# Fitting a helical minibinder to the molybdopterin synthase catalytic subunit

This site on the molybdopterin synthase catalytic subunit from Bacteroidota posed a problem of mixed chemistry. Tryptophan, tyrosine, proline and methionine side chains lay among acidic and basic ones, so a binder had to cover nonpolar surface while accommodating charges of both signs. The structures and binding effects described here may be plausible, but all were computed and none was measured.

Target sequence: MGKHILVPGPINSSLIAEYLDRLSVNKSAGAHSVFLGQIRNDKIDDRTVEAIEYSAYDDMVEKEAARIKEIIKTAFSDVQDVVIIHSTGIVRSGELSLFVMVTAGHRDHATRACRQTLEMIKESYPVWKKELFDDDSHQWK

Starting binder sequence: QDEDEEEEEAEEESKEAQARRLWKQFKRFFDQYNDNVEAARRSKNGGGVPKPDEEMTEEEFEEMKEQFEEQIEEILSQ

Predicted structure:
């Protein structure tokens, strides 16, 4: 669903829990692989990253998410669902900006498909990143 | 001798594939720009080498983003 691909602000644990609570409905699934992208408190030179502000070209992200999901389901015959949720706006260090969950019949494809999904997101998601530092400076990435 | 597999002329590419390729080109250019800024910062911190004035301003970023969006719209409207 397009609206659930991007969320303003950090991805809350309650949202993740909603997805986990529904897993038992699918009794043909044998494995789920989850990746959580978290903002690190990196120190760059004498500055510390306190947040990242994400800007997305929403229509392109929605199309890219659909393309990735289709490729993954075609490449892995027992993958049944691919969830991709990315933050927009400000996400502070320690908070989550990316939630990926791949559901498959068996663990091998669940984990491999999850990894491939992540690599495709990194390569092609049209998302701009603005690192916000503790001295009120910033850097586009 | 050589296997001439598929030095085909480029097939007509979907508008979505063209847009994705354009994004990847902008991303690569932008990553290189950031690498150059980081290299200039290290030179400044390490020895007083004169630095290019290369930090992207907010205005420059917004202009680049608008140019990207205009090119995307041109592709998708064809």
């Amino acid at each position: 669903m397009g609206k659930h691909i991007l969320v303003p602000g950090p991805i809350n644990s309650s949202l993740i829990a909603e997805y986990l609570d529904r897993l038992s409905v699918n009794k043909s699934a044998g494995a789920h692989s989850v990746f959580l992208g978290q903002i690190r408190n990196d120190k760059i030179d004498d500055r510390t990253v306190e947040a990242i502000e994400y800007s997305a070209y929403d229509d392109m992200v929605e199309k890219e998410a659909a393309r990735i999901k289709e490729i993954i389901k075609t490449a892995f015959s027992d993958v049944q669902d691919v969830v991709i949720i990315h933050s927009t706006g400000i996400v502070r260090s320690g908070e989550l900006s990316l939630f990926v969950m791949v559901t498959a019949g068996h663990r091998d494809h669940a984990t491999r498909a999850c990894r491939q999904t992540l690599e495709m997101i990194k390569e092609s998601y049209p998302v701009w990143k603005k690192e916000l530092f503790d001295d009120d400076s910033h850097q586009w990435k | 001798q050589d296997e001439d597999e598929e030095e085909e002329e480029a097939e007509e590419e979907s508008k979505e594939a063209q847009a994705r390729r354009l994004w990847k080109q902008f991303k690569r250019f932008f990553d290189q720009y950031n690498d150059n800024v980081e290299a200039a910062r290290r030179s400044k911190n390490g020895g007083g080498v004169p630095k290019p004035d290369e930090e992207m301003t907010e205005e420059e970023f917004e202009e680049m983003k608008e140019q990207f969006e205009e090119q995307i719209e041109e592709i998708l409207s064809q």

The 78-residue binder met the target with two helices. Each design was made from the current lead, meaning the best performer up to that point.

## Helix 1 along the target's strands and helices

Design 1 combined F30T and N34I in helix 1. Binder F30 had rested against target W128, W140 and K141, while binder N34 hydrogen-bonded to the W140 backbone. The pair underperformed in silico and was dropped. No reliable binding pose emerged. Loss of the aromatic ring or the amide could have been responsible, but their effects could not be separated.

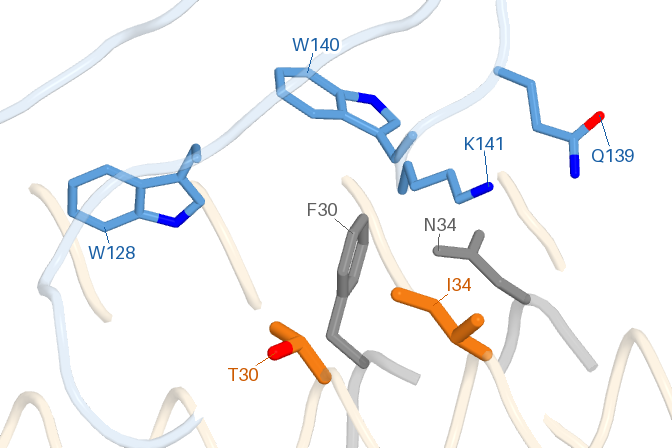
F30T and N34I are shown near target W128, Q139, W140 and K141, with old side chains in gray, new ones in orange and target residues in blue. Throughout, dashed lines are the polar contacts of just the one model drawn; a bond that most other predictions lack is treated as absent in the text.

Design 2 made K24E in helix 1, where the lysine had lain against target E123 and formed a salt bridge with it. The change was predicted to be damaging, and the starting sequence remained the current lead. The binder could not be placed with confidence, plausibly because an attractive charge pair had become a repulsive one.

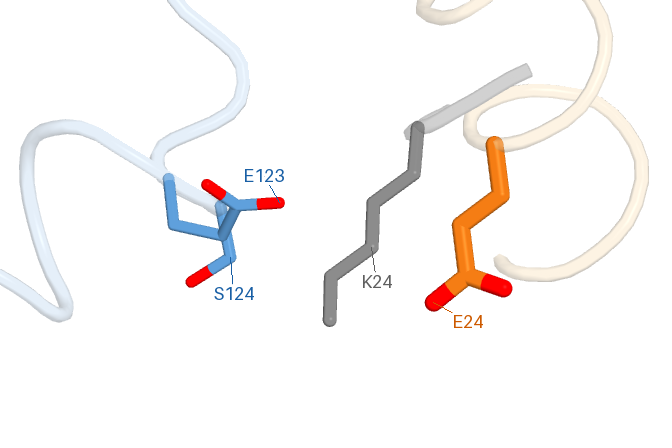
K24E is shown beside target E123 and S124.

Design 3 introduced E16L in helix 1, replacing a glutamate that had touched target K63. It outperformed the starting sequence in silico and became the current lead. The leucine met target K63, E64 and R67, and binder A19 and F68 gained contacts with target M60 and W128, respectively. Leucine probably suited the site because the hydrocarbon stems of charged side chains can together offer a nonpolar surface.

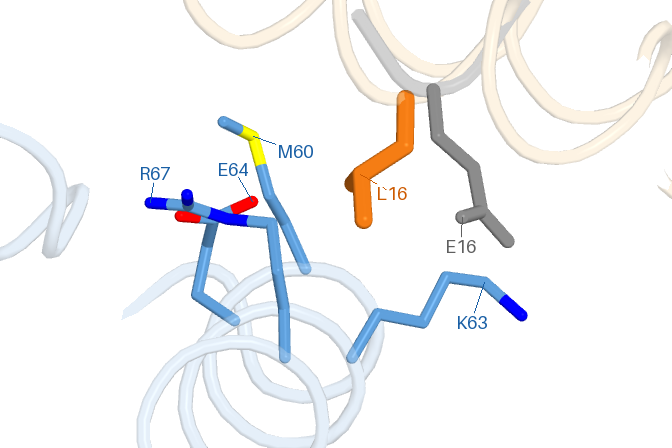
E16L is shown with target M60, K63, E64 and R67.

## The tryptophan patch and its charged flanks

Design 4 carried E58K in helix 2. The glutamate had formed a salt bridge with target K130, and had both touched and hydrogen-bonded to target H138 and W140. This design was expected to be a weaker binder than the current lead and was set aside. The lysine still touched H138, but lacked the hydrogen bonds and put a positive charge near K130, a likely source of repulsion.

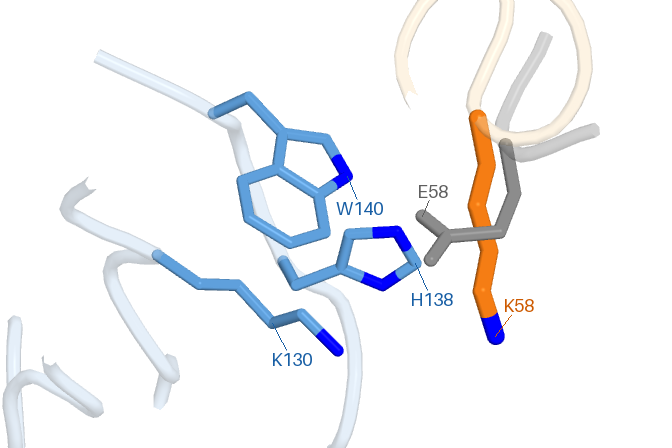
E58K is shown near target K130, H138 and W140.

Design 5 paired W23L in helix 1 with F61E in helix 2. Binder W23 had covered target S124, Y125, P126 and W128 and hydrogen-bonded to the Y125 backbone, while binder F61 lay against target W128 and W140. The combination was predicted to be severely damaging and was discarded. It gave no dependable pose. Shrinking one aromatic residue and turning another into an acid probably disrupted the nonpolar center of the interface, though the share of each was unknown.

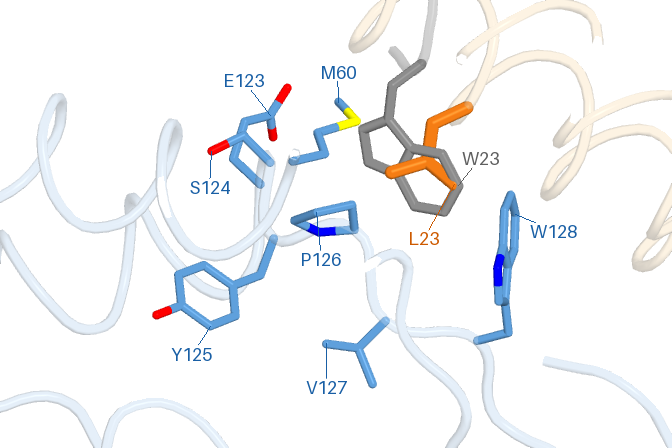
W23L is shown with target M60 and the stretch from E123 to W128.

Design 6 placed R20W in helix 1. The arginine had made a salt bridge with target E64 and leaned on target S124 and R67, despite sharing the latter's charge. The design underperformed the current lead in silico. Tryptophan contacted target M60, E64 and P126, while binder L16 traded target E64 and R67 for D59 and M60. The new packing apparently did not repay the lost salt bridge and the rearrangement nearby.

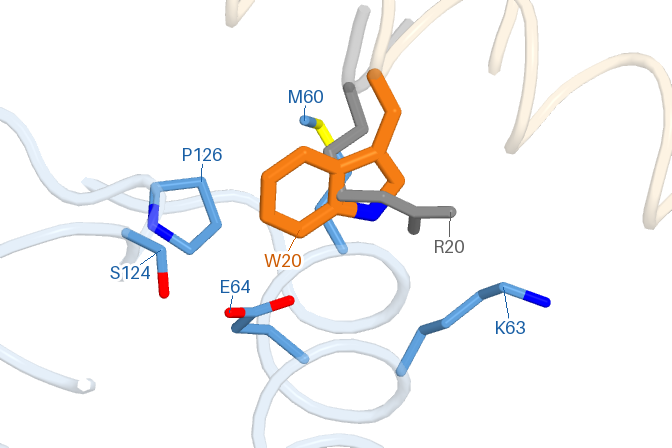
R20W is shown near target M60, K63, E64, S124 and P126, with the old binder laid onto the new pose.

Design 7 joined L16I and R41Y, both in helix 1. Binder L16 had sat against target K63, E64 and R67, and binder R41 had formed a salt bridge with target D45. A much weaker binder was expected, so neither change was kept. With no trustworthy pose, the cause remained open: isoleucine's branching near the backbone, the missing positive charge, or both might have mattered.

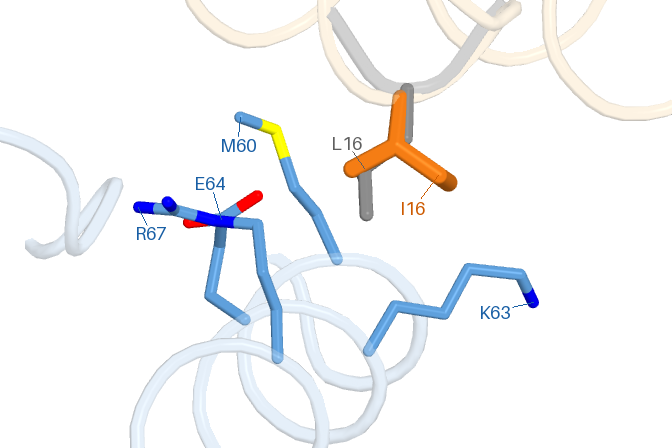
L16I is shown beside target M60, K63, E64 and R67.

## The binder surface outside the interface

Design 8 combined K44E in helix 1 with E74A in helix 2. Neither original residue had maintained contact with the target. The pair was predicted to be advantageous and joined E16L in the current lead. The new residues made no lasting contact either, and binder E58 lost its hydrogen bond to target H138, so the contacts did not explain the gain. An effect on helix stability or charge distribution was possible, but neither change could be credited alone.

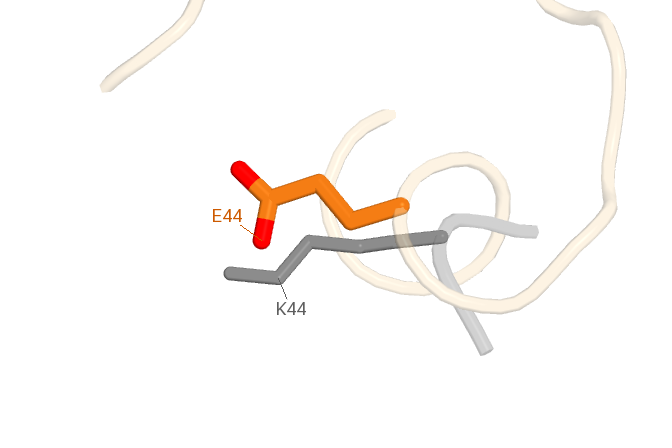
K44E is shown with the old binder laid onto the new pose and no target residue close enough to draw.

## The aromatic contacts around target W128

Design 9 made F61L in helix 2, where the phenylalanine had contacted target W128 and W140. The change was predicted to be tolerated, performing about as well as the current lead without replacing it. Leucine kept the W140 contact but no longer reached W128, and binder E58 regained its hydrogen bond to target H138. An aromatic ring therefore seemed dispensable here.

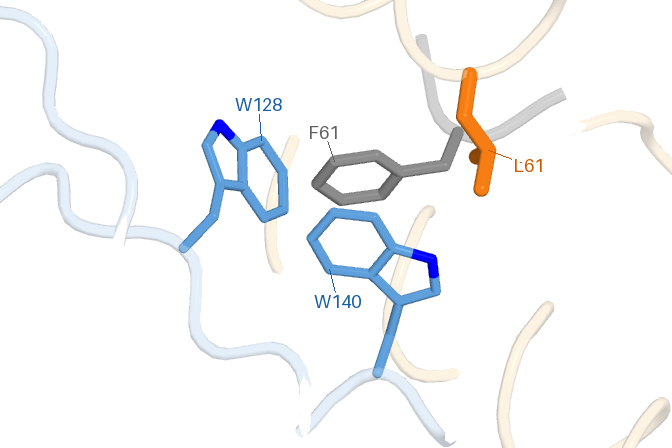
F61L is shown against target W128 and W140.

Design 10 changed the same phenylalanine, still lying against both target tryptophans, through F61Q. It underperformed in silico by a wide margin and was dropped. Glutamine touched target W140, as leucine had, but binder L16 lost target E64 and R67, and binder E58 lost its salt bridge with target K130. The likely difficulty was the cost of shielding a polar amide from water against a nonpolar surface.

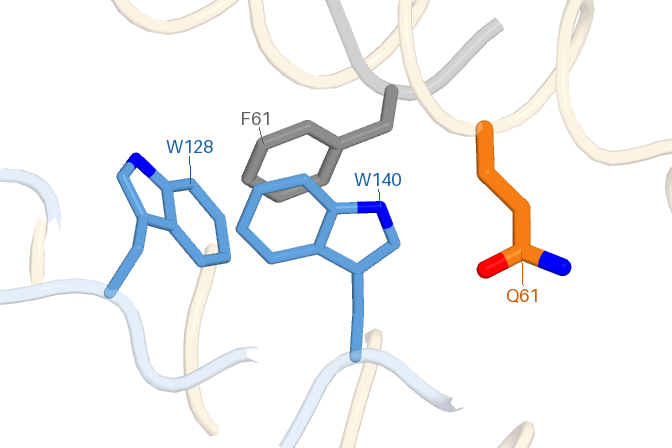
F61Q is shown with target W128 and W140.

Design 11 substituted a flexible thioether for that ring beside target W128 and W140, giving F61M. Predicted binding was essentially unchanged, and the current lead kept its phenylalanine. Methionine contacted W140, while binder E58 gained hydrogen bonds to target H138 and W140. Together, the variants suggested that hydrophobic character mattered more than exact shape at binder position 61, which also fitted the paired change containing F61E.

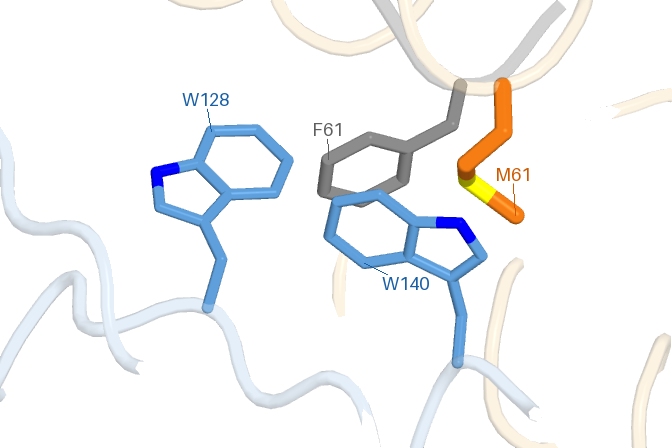
F61M is shown next to target W128 and W140.

Design 12 introduced W23Y in helix 1. The tryptophan had spanned target S124 through W128 and hydrogen-bonded to the Y125 backbone. This design was expected to be a weaker binder and was not retained. Tyrosine preserved the hydrogen bond and most of the packing, but lost target V127. The broader indole probably covered this stretch better, consistent with the earlier pair containing W23L.

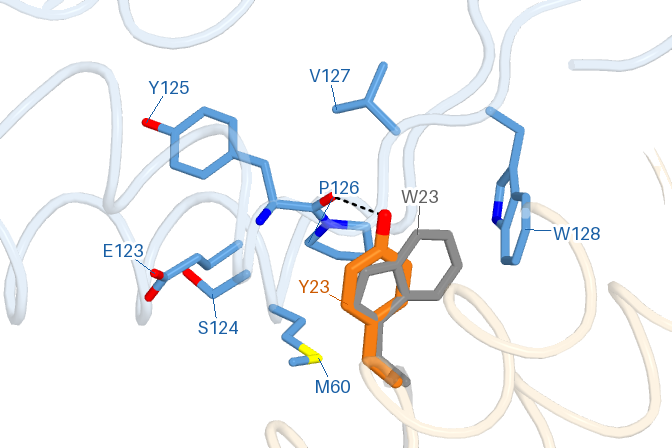
W23Y is shown with target M60 and residues E123 through W128.

## The charged rim and neighboring binder surface

Design 13 brought together E13D and K27E in helix 1. Binder E13 had no persistent target partner, and binder K27 only grazed target K141. The changes were predicted to be damaging and were left behind. Neither new residue engaged the target steadily, while binder W23 lost target S124 and binder F68 lost target P126. Aspartate's poor helix propensity or the charge reversal might have contributed, but the contacts offered no clear cause.

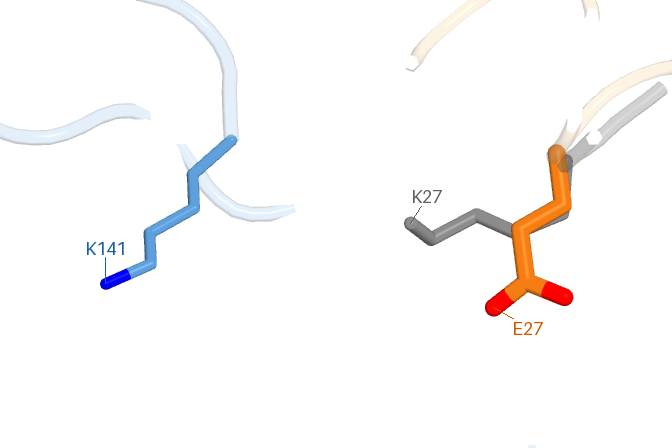
K27E is shown near target K141.

Design 14 combined R20T in helix 1 with E55T in the binder's loop. Binder R20 had paired with target E64 and touched target R67 and S124, while binder E55 formed a salt bridge with target R47. In silico, the design greatly underperformed the current lead. Binder T20 only brushed target M60 and E64, binder T55 had no steady partner, and the pose shifted. Removing both salt bridges probably loosened the alignment, although neither change was tested separately.

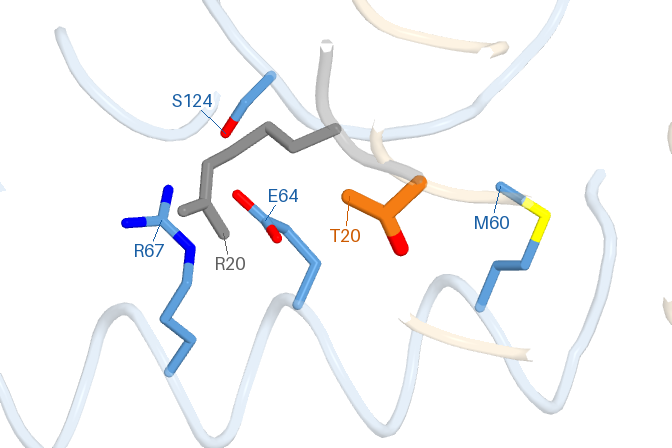
R20T is shown with target M60, E64, R67 and S124.

Design 15 made E60G in helix 2, at a glutamate with no sustained target contact. It outperformed the current lead in silico and took its place. Glycine made no steady contact either, but the interface rearranged. The hydrogen bond from binder W23 moved from the backbone of target Y125 to that of E123, binder K27 reached target E123, and binder Y33 hydrogen-bonded to target Q139. Binder N34 gave up its bond to the target W140 backbone. Glycine usually destabilizes helices, so any explanation was tentative, but added flexibility may have let the binder settle differently.

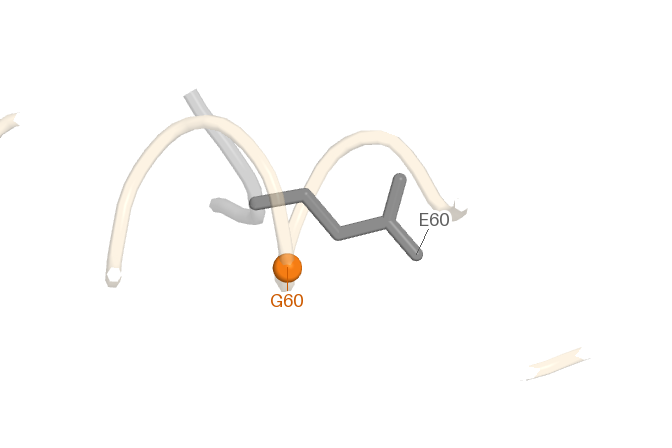
E60G is shown with the old binder superimposed on the new pose and no target residue within drawing range.

## The region facing the target's terminal strand

Design 16 shortened an acid in helix 2 through E58D. The glutamate had touched target H138 and W140 and hydrogen-bonded to H138. The change was predicted to be highly damaging and was not adopted. Aspartate hydrogen-bonded to both residues but no longer packed against W140, and binder F30 lost target W128. Alongside E58K, this suggested that the position favored glutamate's reach as well as its charge.

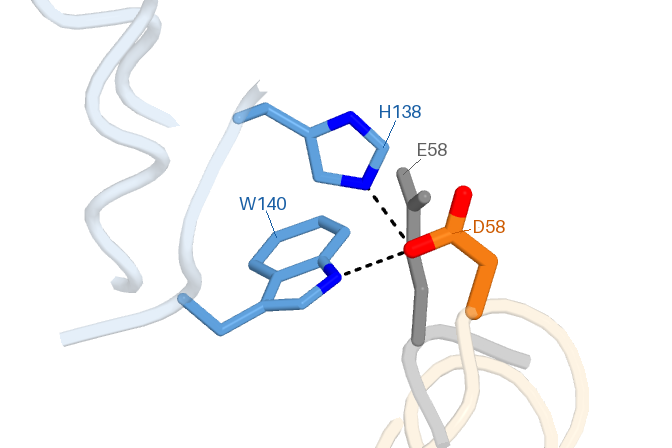
E58D is shown near target H138 and W140, with the old binder laid onto the new pose.

Design 17 carried R41K in helix 1. In the current lead, the arginine lay against target I44 and formed a salt bridge with target E131, close to the like charges of target R47 and K141. The lysine version was expected to be a far weaker binder and was discarded. It merely skimmed target D45, and the salt bridge between binder E38 and target K141 disappeared. Positive charge alone seemed insufficient, perhaps because arginine's longer, flat-ended side chain could pack and pair at once.

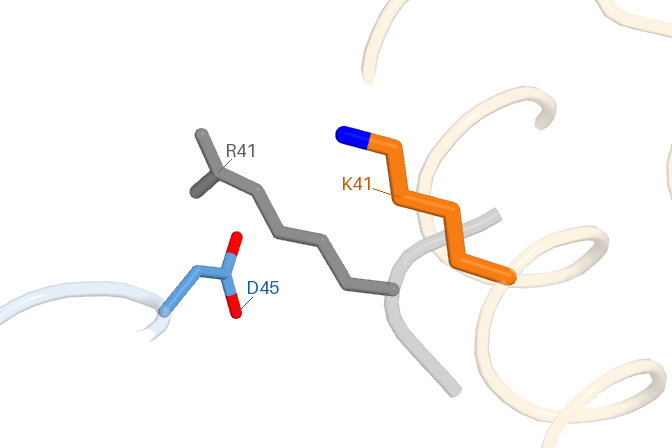
R41K is shown beside target D45, with the old binder overlaid on the new pose.

Design 18 introduced F30M in helix 1, where the ring had rested on target W128. It underperformed heavily in silico, leaving the current lead in place. Methionine made only glancing contact with target W128 and W140, and binder Y33 lost its hydrogen bond to target Q139. Unlike binder position 61, this site appeared to need a broad, rigid ring, a reading compatible with the pair containing F30T.

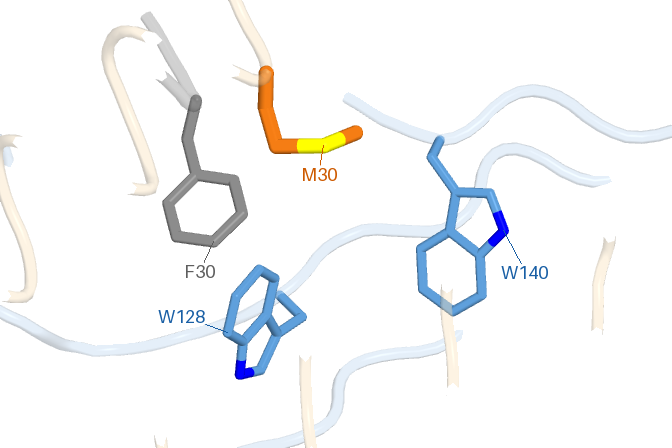
F30M is shown with target W128 and W140.

Design 19 made Q32G in helix 1, removing a glutamine that had no regular target partner. This change was predicted to be strongly damaging and was dropped. Glycine also stayed clear of the target, but neighboring binder Y33 lost target Q139 and W140, and the binder W23 hydrogen bond returned to target Y125. Glycine may have loosened a helical segment that carried interface residues, in contrast to its effect at binder position 60.

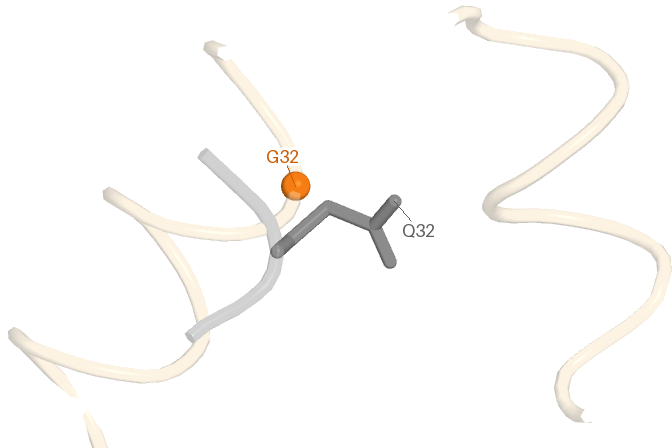
Q32G is shown with no target residue near enough to be drawn.

## The whole interface

The best design overall was design 15, carrying E16L, K44E, E60G and E74A. It far outperformed the starting sequence in silico, and its interface was predicted with confidence.

Final binder sequence: QDEDEEEEEAEEESKLAQARRLWKQFKRFFDQYNDNVEAARRSENGGGVPKPDEEMTEEGFEEMKEQFEEQIEAILSQ

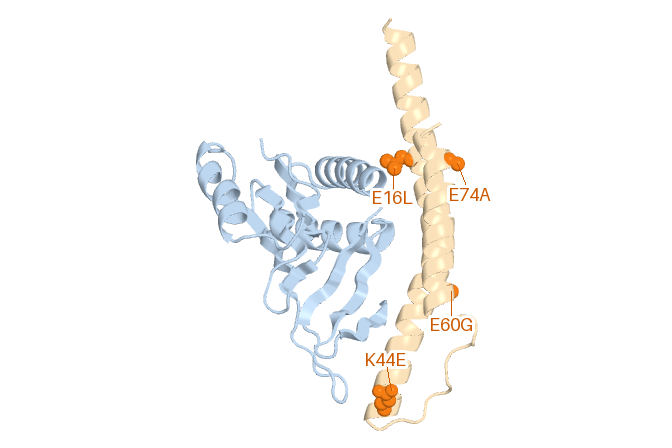
The final complex is shown with the target in pale blue, the binder in pale orange and the side chains that differ from the start as orange spheres.

The predictions favored a nonpolar center over target P126, W128 and W140. On the binder, that meant tryptophan at 23, phenylalanine at 30 and a hydrophobic residue at 61, where phenylalanine, leucine and methionine served about equally. Leucine was preferred to glutamate at binder position 16, against the stems of target K63, E64 and R67. Binder Y33, F68, I72 and L76 extended the modelled packing but were never varied.

Around that center, the predictions favored particular shapes as well as charges: binder R20 opposite target E64, binder R41 near target I44 and E131, and binder E58 beside target H138 and W140. They argued against a polar residue at binder position 61, charge reversals at 24 and 58, and even the seemingly conservative W23Y, R41K and E58D. Positions outside the interface also mattered and had to be judged individually, since the predictions favored glycine at binder position 60 and strongly disfavored it at 32.